The target, 50S ribosomal protein L35Ae from Conexivisphaera calida: MGPSMRAIIVGYRRGPGKIYQDVALVRVLSWDRSTDLRGWNVVAVDAKGNRYEGIVIRRHGNGDVVRVRFKPNLPGQMIGHPVDMQPGPNMKAN

The starting nanobody: QVQLQESGGGLVQAGGSLRLSCAASGSIFSIKLVGWYRQAPGKQREFVAISHGEYKEYAGSVKGRFTISRDNAKNTVYLQMNSLEPEDTAVYYCNVFKGARDYWGQGTQVTVSA

The site spans target strands bearing Arg6, Ile8, Val10, Leu25, Arg27 and Gly80, with loops supplying His60 and Ile79. All structures and outcomes are computed, with effects judged by comparing predicted interfaces, and nothing is measured. Numbering is sequential rather than by an antibody scheme. Swaps are always in the binder, and each variant is compared with the template, the best design so far.

## Positions 33 and 102

The starting design has no reliable pose, so its contacts are unknown. What do p.Leu33Ile in CDR1 and p.Asp102Ser in CDR3 do?

Result: Predicted binding is weaker. No pose emerges to explain why.

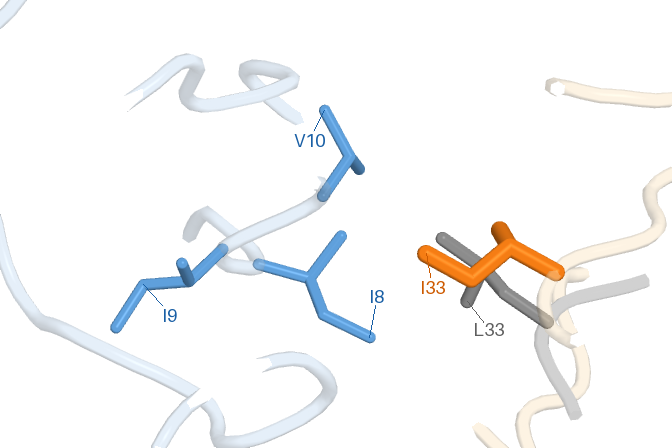
The p.Leu33Ile swap near target Ile8, Ile9 and Val10, with the old side chain gray, the new orange and the target blue. The close-ups each come from a single predicted structure, whose polar contacts are dashed; the discussion ignores those that don't recur across predictions.

## Positions 52 and 97

Again without known contacts, how do p.His52Leu in CDR2 and p.Phe97Tyr in CDR3 fare?

Result: The variant is inferior by the score. Its placement stays uncertain, as does the cause.

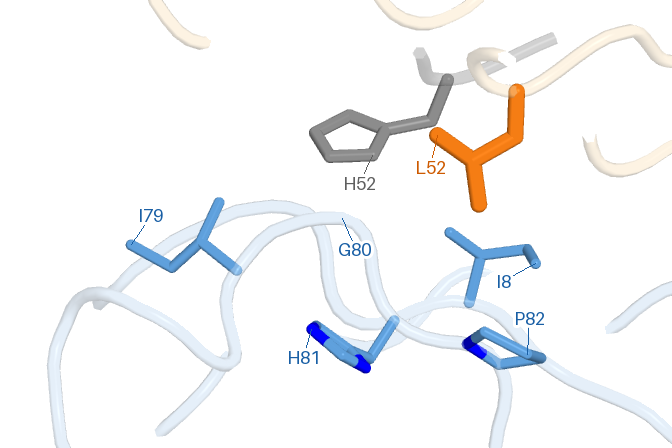
The p.His52Leu swap near target Ile8, Ile79 and Gly80.

## Positions 33 and 100

What if the still unplaced binder takes p.Leu33Val, a shorter side chain, and p.Ala100Asp, an acid in CDR3?

Result: The modelled interface improves, and this becomes the template. A pose appears, with Val33 against target Val10, and Asp100 against target Arg14 while making a backbone hydrogen bond to His60. An acid plausibly suits this arginine-rich surface, though either swap could be responsible.

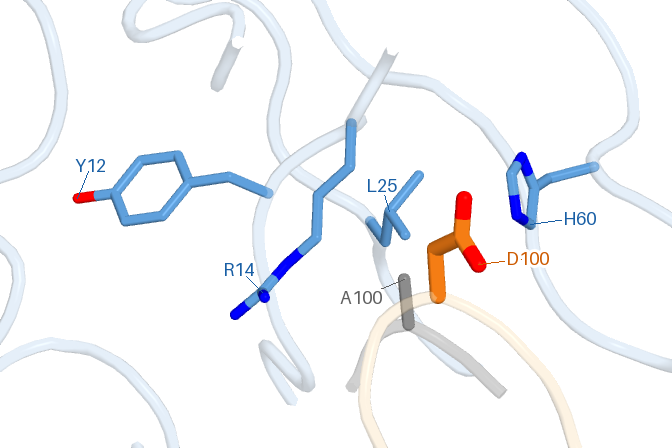
The p.Ala100Asp swap near target Arg14, Leu25 and His60.

## Positions 50 and 97

Ile50 in CDR2 rests on target Leu29, and Phe97 covers target Val10, Leu25 and Val65. What follows from shrinking both with p.Ile50Val and p.Phe97Leu?

Result: The pair is expected to hurt. The pose becomes unreliable, perhaps because smaller side chains leave nonpolar surface uncovered.

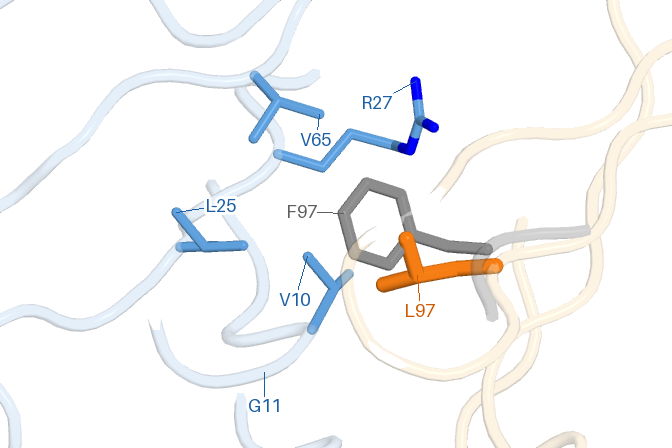
The p.Phe97Leu swap, overlaid on the template's pose, near target Val10, Leu25 and Val65.

## Positions 33 and 55

Val33 touches target Val10, while Tyr55 in CDR2 hydrogen-bonds to target Arg6 and lies against Ile8 and Pro82. How do p.Val33Leu and p.Tyr55Asp compare?

Result: The variant is less likely to bind, by the model, and has no dependable pose. Leucine may fit less neatly, or aspartate may sit poorly beside nonpolar residues.

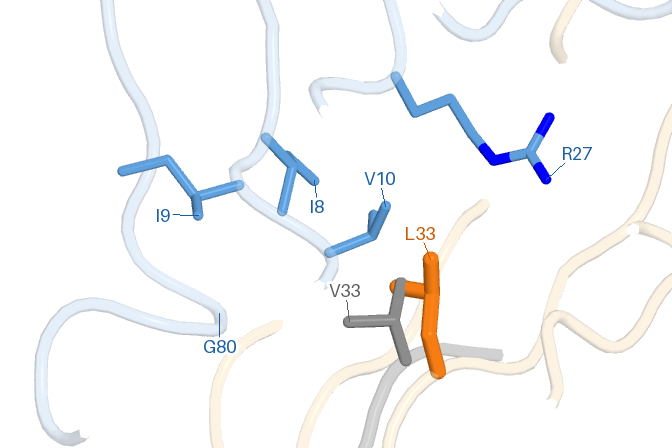
The p.Val33Leu swap near target Ile8 and Val10.

## Positions 32 and 97

Lys32 in CDR1 leans on target Ile79, and Phe97 on the target's Val10, Leu25 and Val65 patch. What do two arginines, p.Lys32Arg and p.Phe97Arg, bring?

Result: Predicted binding is much weaker, with no clear pose. A positive charge on a nonpolar patch near target Arg27 is a likely cause.

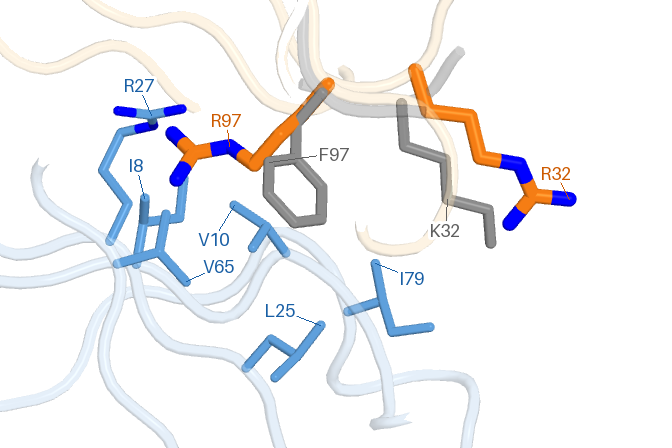
The p.Lys32Arg and p.Phe97Arg swaps, overlaid on the template's pose, near target Val10, Leu25, Arg27 and Ile79.

## Positions 52 and 100

His52 hydrogen-bonds to the backbone of target Ile79 and Gly80, and Asp100 meets target Arg14 and His60. What happens when p.His52Leu and p.Asp100Val make both nonpolar?

Result: The modelled interface deteriorates sharply, leaving no trustworthy pose. Losing the acid may matter, as may leucine's shape.

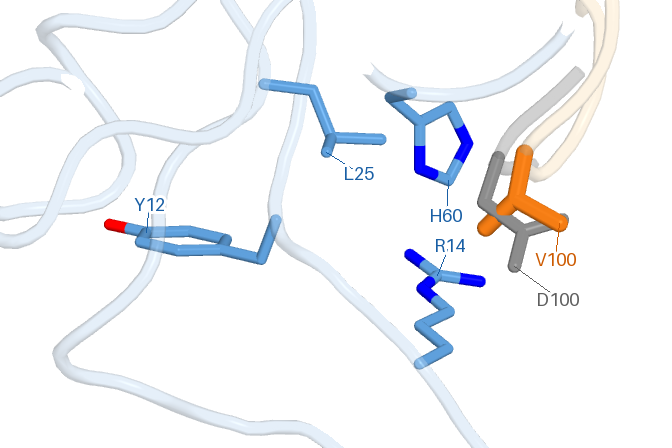
The p.Asp100Val swap near target Arg14, Leu25 and His60.

## Positions 55 and 97

Tyr55 contacts target Arg6, Ile8 and Pro82, and Phe97 covers the nonpolar patch. What is the effect of p.Tyr55Ile with p.Phe97Tyr?

Result: This variant is far inferior by the score and cannot be placed reliably. Isoleucine's side chain cannot hydrogen-bond, and the added hydroxyl at 97 may be awkward to bury.

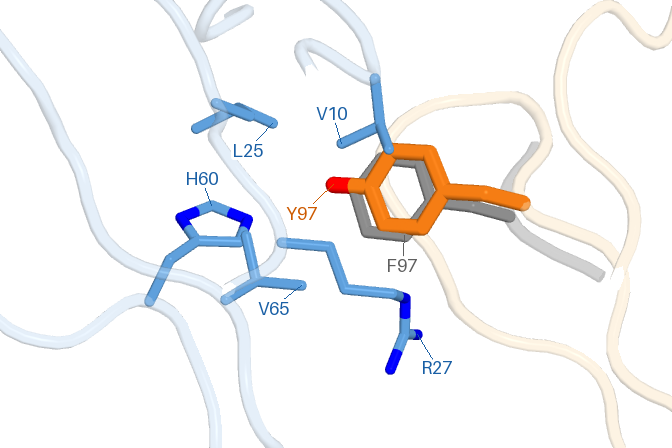
The p.Phe97Tyr swap near target Val10, Leu25 and Val65.

## Positions 100 and 102

Asp100 lies against target Arg14, and Asp102 forms a salt bridge with target Arg27. Where do p.Asp100Ser and p.Asp102Val lead?

Result: They are expected to hurt badly. The pose dissolves, plausibly because CDR3 loses both acids facing a basic surface.

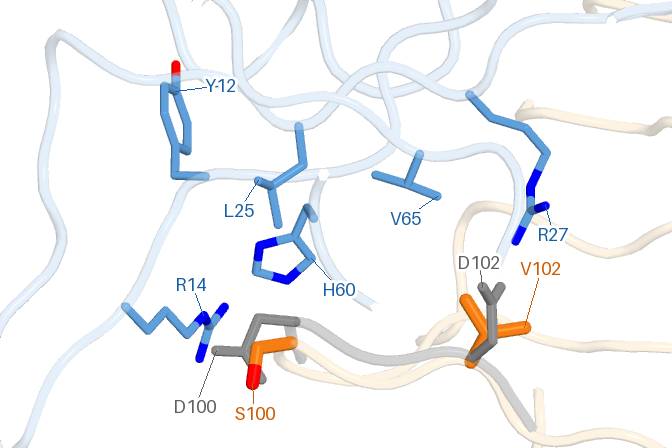
The p.Asp100Ser and p.Asp102Val swaps, overlaid on the template's pose, near target Arg14, Arg27 and His60.

## Positions 55 and 97 again

Tyr55 still meets target Arg6, Ile8 and Pro82, and Phe97 the same patch. How does p.Tyr55Leu do alongside p.Phe97Tyr?

Result: By the model, binding is much less likely, and the pose is unresolved. Tyr97 recurs in several poorer variants, making it a suspect, but the loss of polarity at 55 could also contribute.

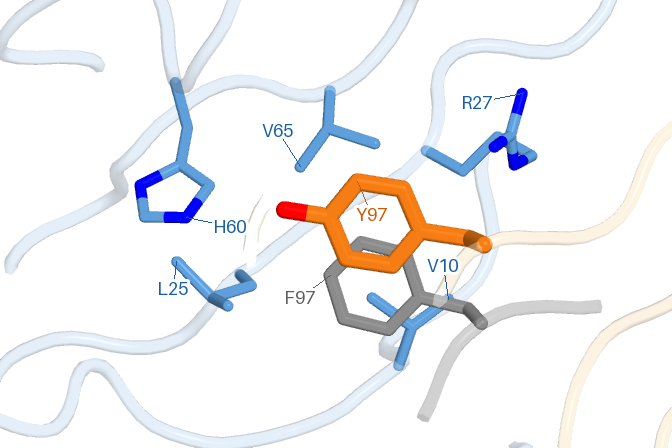
The p.Phe97Tyr swap near target Val10, Leu25 and Val65.

## Positions 52 and 55

His52 hydrogen-bonds to the target backbone at Ile79 and Gly80, and Tyr55 to target Arg6. What comes of p.His52Val with p.Tyr55Gln?

Result: Predicted binding is much stronger, and both swaps enter the template. Val52 nestles against target Ile8, Ile79 and Gly80, and Gln55 touches Gly80. Binder Tyr58 gains a backbone hydrogen bond to target Arg6, Asp100 reaches target Leu25, and Ile50 loosens from target Leu29. Replacing two rings may let CDR2 settle closer, outweighing their lost hydrogen bonds.

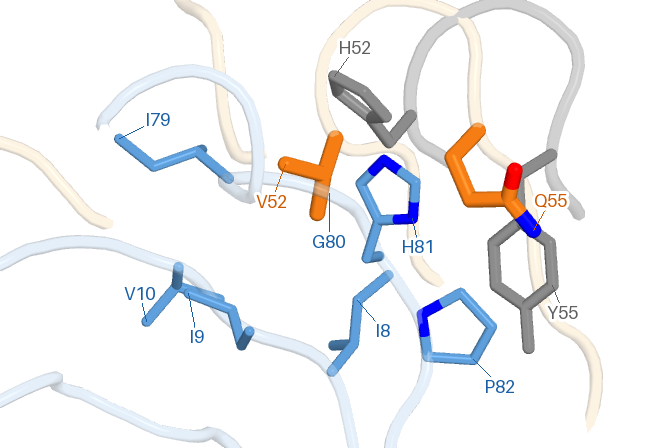
The p.His52Val and p.Tyr55Gln swaps near target Ile8, Ile79, Gly80 and Pro82.

## Positions 58 and 97

Tyr58 in CDR2 has its backbone bond to target Arg6, and Phe97 now spans target Val10, Leu25, His60 and Val65. What changes with p.Tyr58Ile and p.Phe97Leu?

Result: The modelled interface deteriorates. Ile58 keeps the backbone bond, but Leu97 reaches only Val10. Binder Asn95 gains a hydrogen bond to target Arg27, and Asp100 shifts its packing from target Leu25 to His60. The reduced coverage at 97 is the likeliest cost.

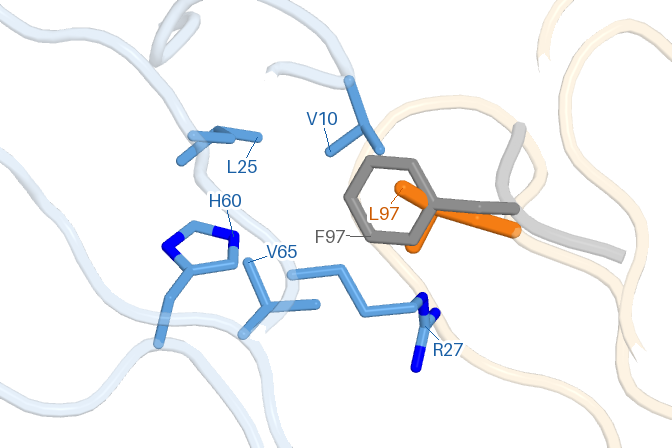
The p.Phe97Leu swap near target Val10, Leu25, His60 and Val65.

## Positions 50 and 58

Ile50 only grazes target Ile8, Val10, Arg27 and Leu29, while Tyr58 bonds to target Arg6 through the backbone. How do p.Ile50Gly and p.Tyr58His fare?

Result: The variant scores as far inferior and lacks a credible pose. The contacts explain little, though glycine might leave a cavity or loosen the binder's strand.

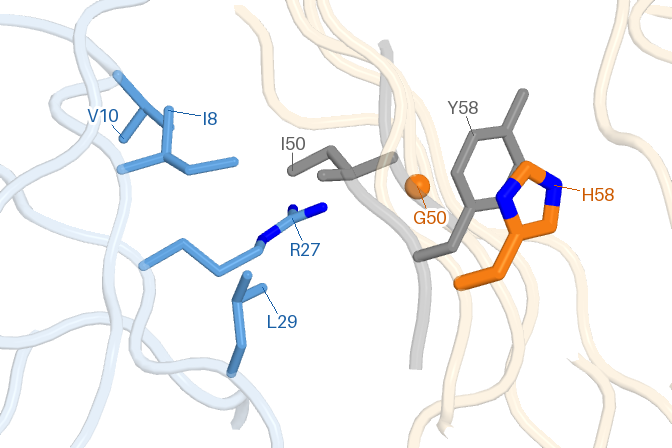
The p.Ile50Gly and p.Tyr58His swaps with target Ile8, Val10, Arg27 and Leu29.

## Positions 52 and 100 again

Val52 sits against target Ile8, Ile79 and Gly80, and Asp100 meets target Leu25 and His60. What do p.Val52Trp and p.Asp100Ser do?

Result: Predicted binding is far weaker, and placement becomes uncertain. Tryptophan probably crowds a space that suits valine, while serine removes the negative charge.

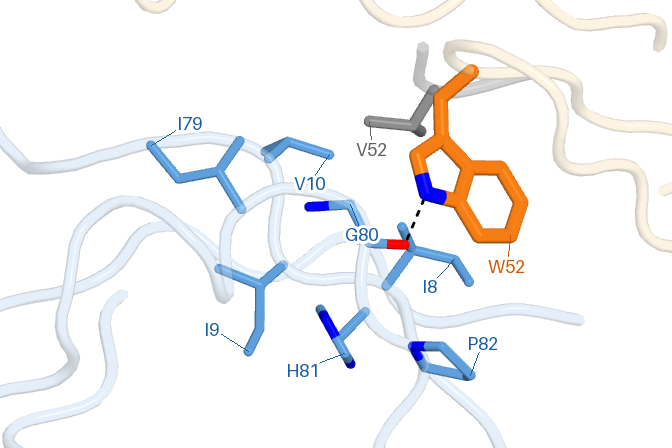
The p.Val52Trp swap near target Ile8, Ile79 and Gly80.

## Positions 29 and 53

Neither Phe29 in CDR1 nor Gly53 in CDR2 touches the target consistently. What is the effect of p.Phe29Lys and p.Gly53Leu?

Result: The pair is expected to help and joins the template. Leu53 now rests on target Ile79, while Lys29 makes no lasting contact. The added nonpolar packing is the visible explanation, though an indirect effect of Lys29 remains possible.

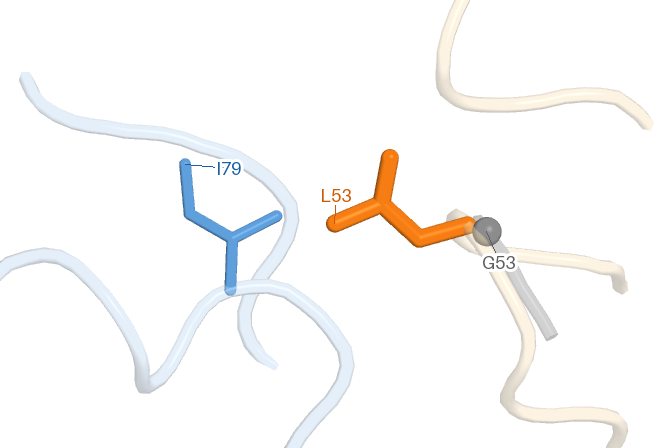
The p.Gly53Leu swap beside target Ile79.

## Positions 52 and 102

Val52 contacts target Ile8, Ile79 and Gly80, and Asp102 pairs with target Arg27. How do p.Val52Tyr and p.Asp102Gln compare?

Result: The model makes binding far less likely and finds no convincing pose. Tyrosine may be too bulky, and neutral glutamine cannot form the salt bridge.

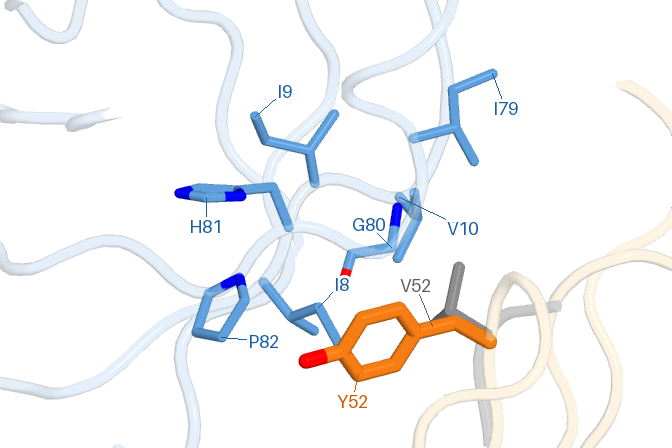
The p.Val52Tyr swap, overlaid on the template's pose, near target Ile8, Ile79 and Gly80.

## What this target wants

The best design carries p.Phe29Lys, p.Leu33Val, p.His52Val, p.Gly53Leu, p.Tyr55Gln and p.Ala100Asp: QVQLQESGGGLVQAGGSLRLSCAASGSIKSIKVVGWYRQAPGKQREFVAISVLEQKEYAGSVKGRFTISRDNAKNTVYLQMNSLEPEDTAVYYCNVFKGDRDYWGQGTQVTVSA

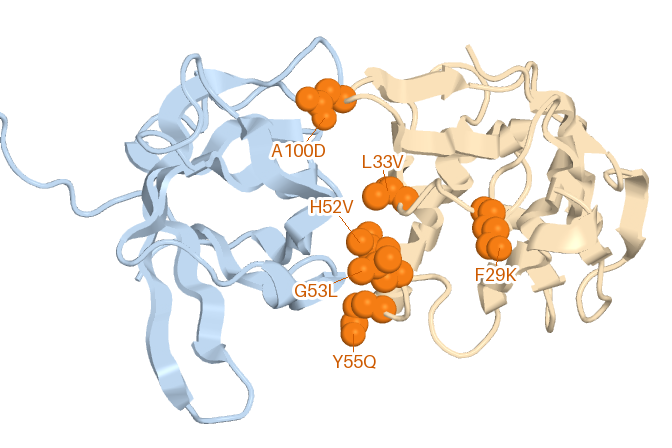
The final complex, with the target pale blue, the binder pale orange and side chains differing from the start as orange spheres.

Its predicted binding is much stronger than the start's, with a moderately confident interface. Because swaps always come in pairs, individual preferences remain inferences.

The predictions favor nonpolar packing flanked by acids. Binder Phe97 covers target Val10, Leu25, His60 and Val65, with Val33 also on Val10. In CDR2, compact Val52 fits against target Ile8, Ile79 and Gly80, Leu53 adds to the packing on Ile79, and neutral, polar Gln55 lies over Ile8, Gly80 and Pro82. Binder Glu57, Asp100 and Asp102 form salt bridges with target Arg6, Arg13 and Arg27, respectively. In the framework, Phe47 touches target Leu29, and Arg45 pairs with target Asp64 despite the like charge of target Arg33 nearby.

The predictions argue against leucine or large aromatics at binder position 52, shrinking Ile50, replacing Phe97 with a smaller, more polar or charged side chain, and neutralizing either CDR3 aspartate.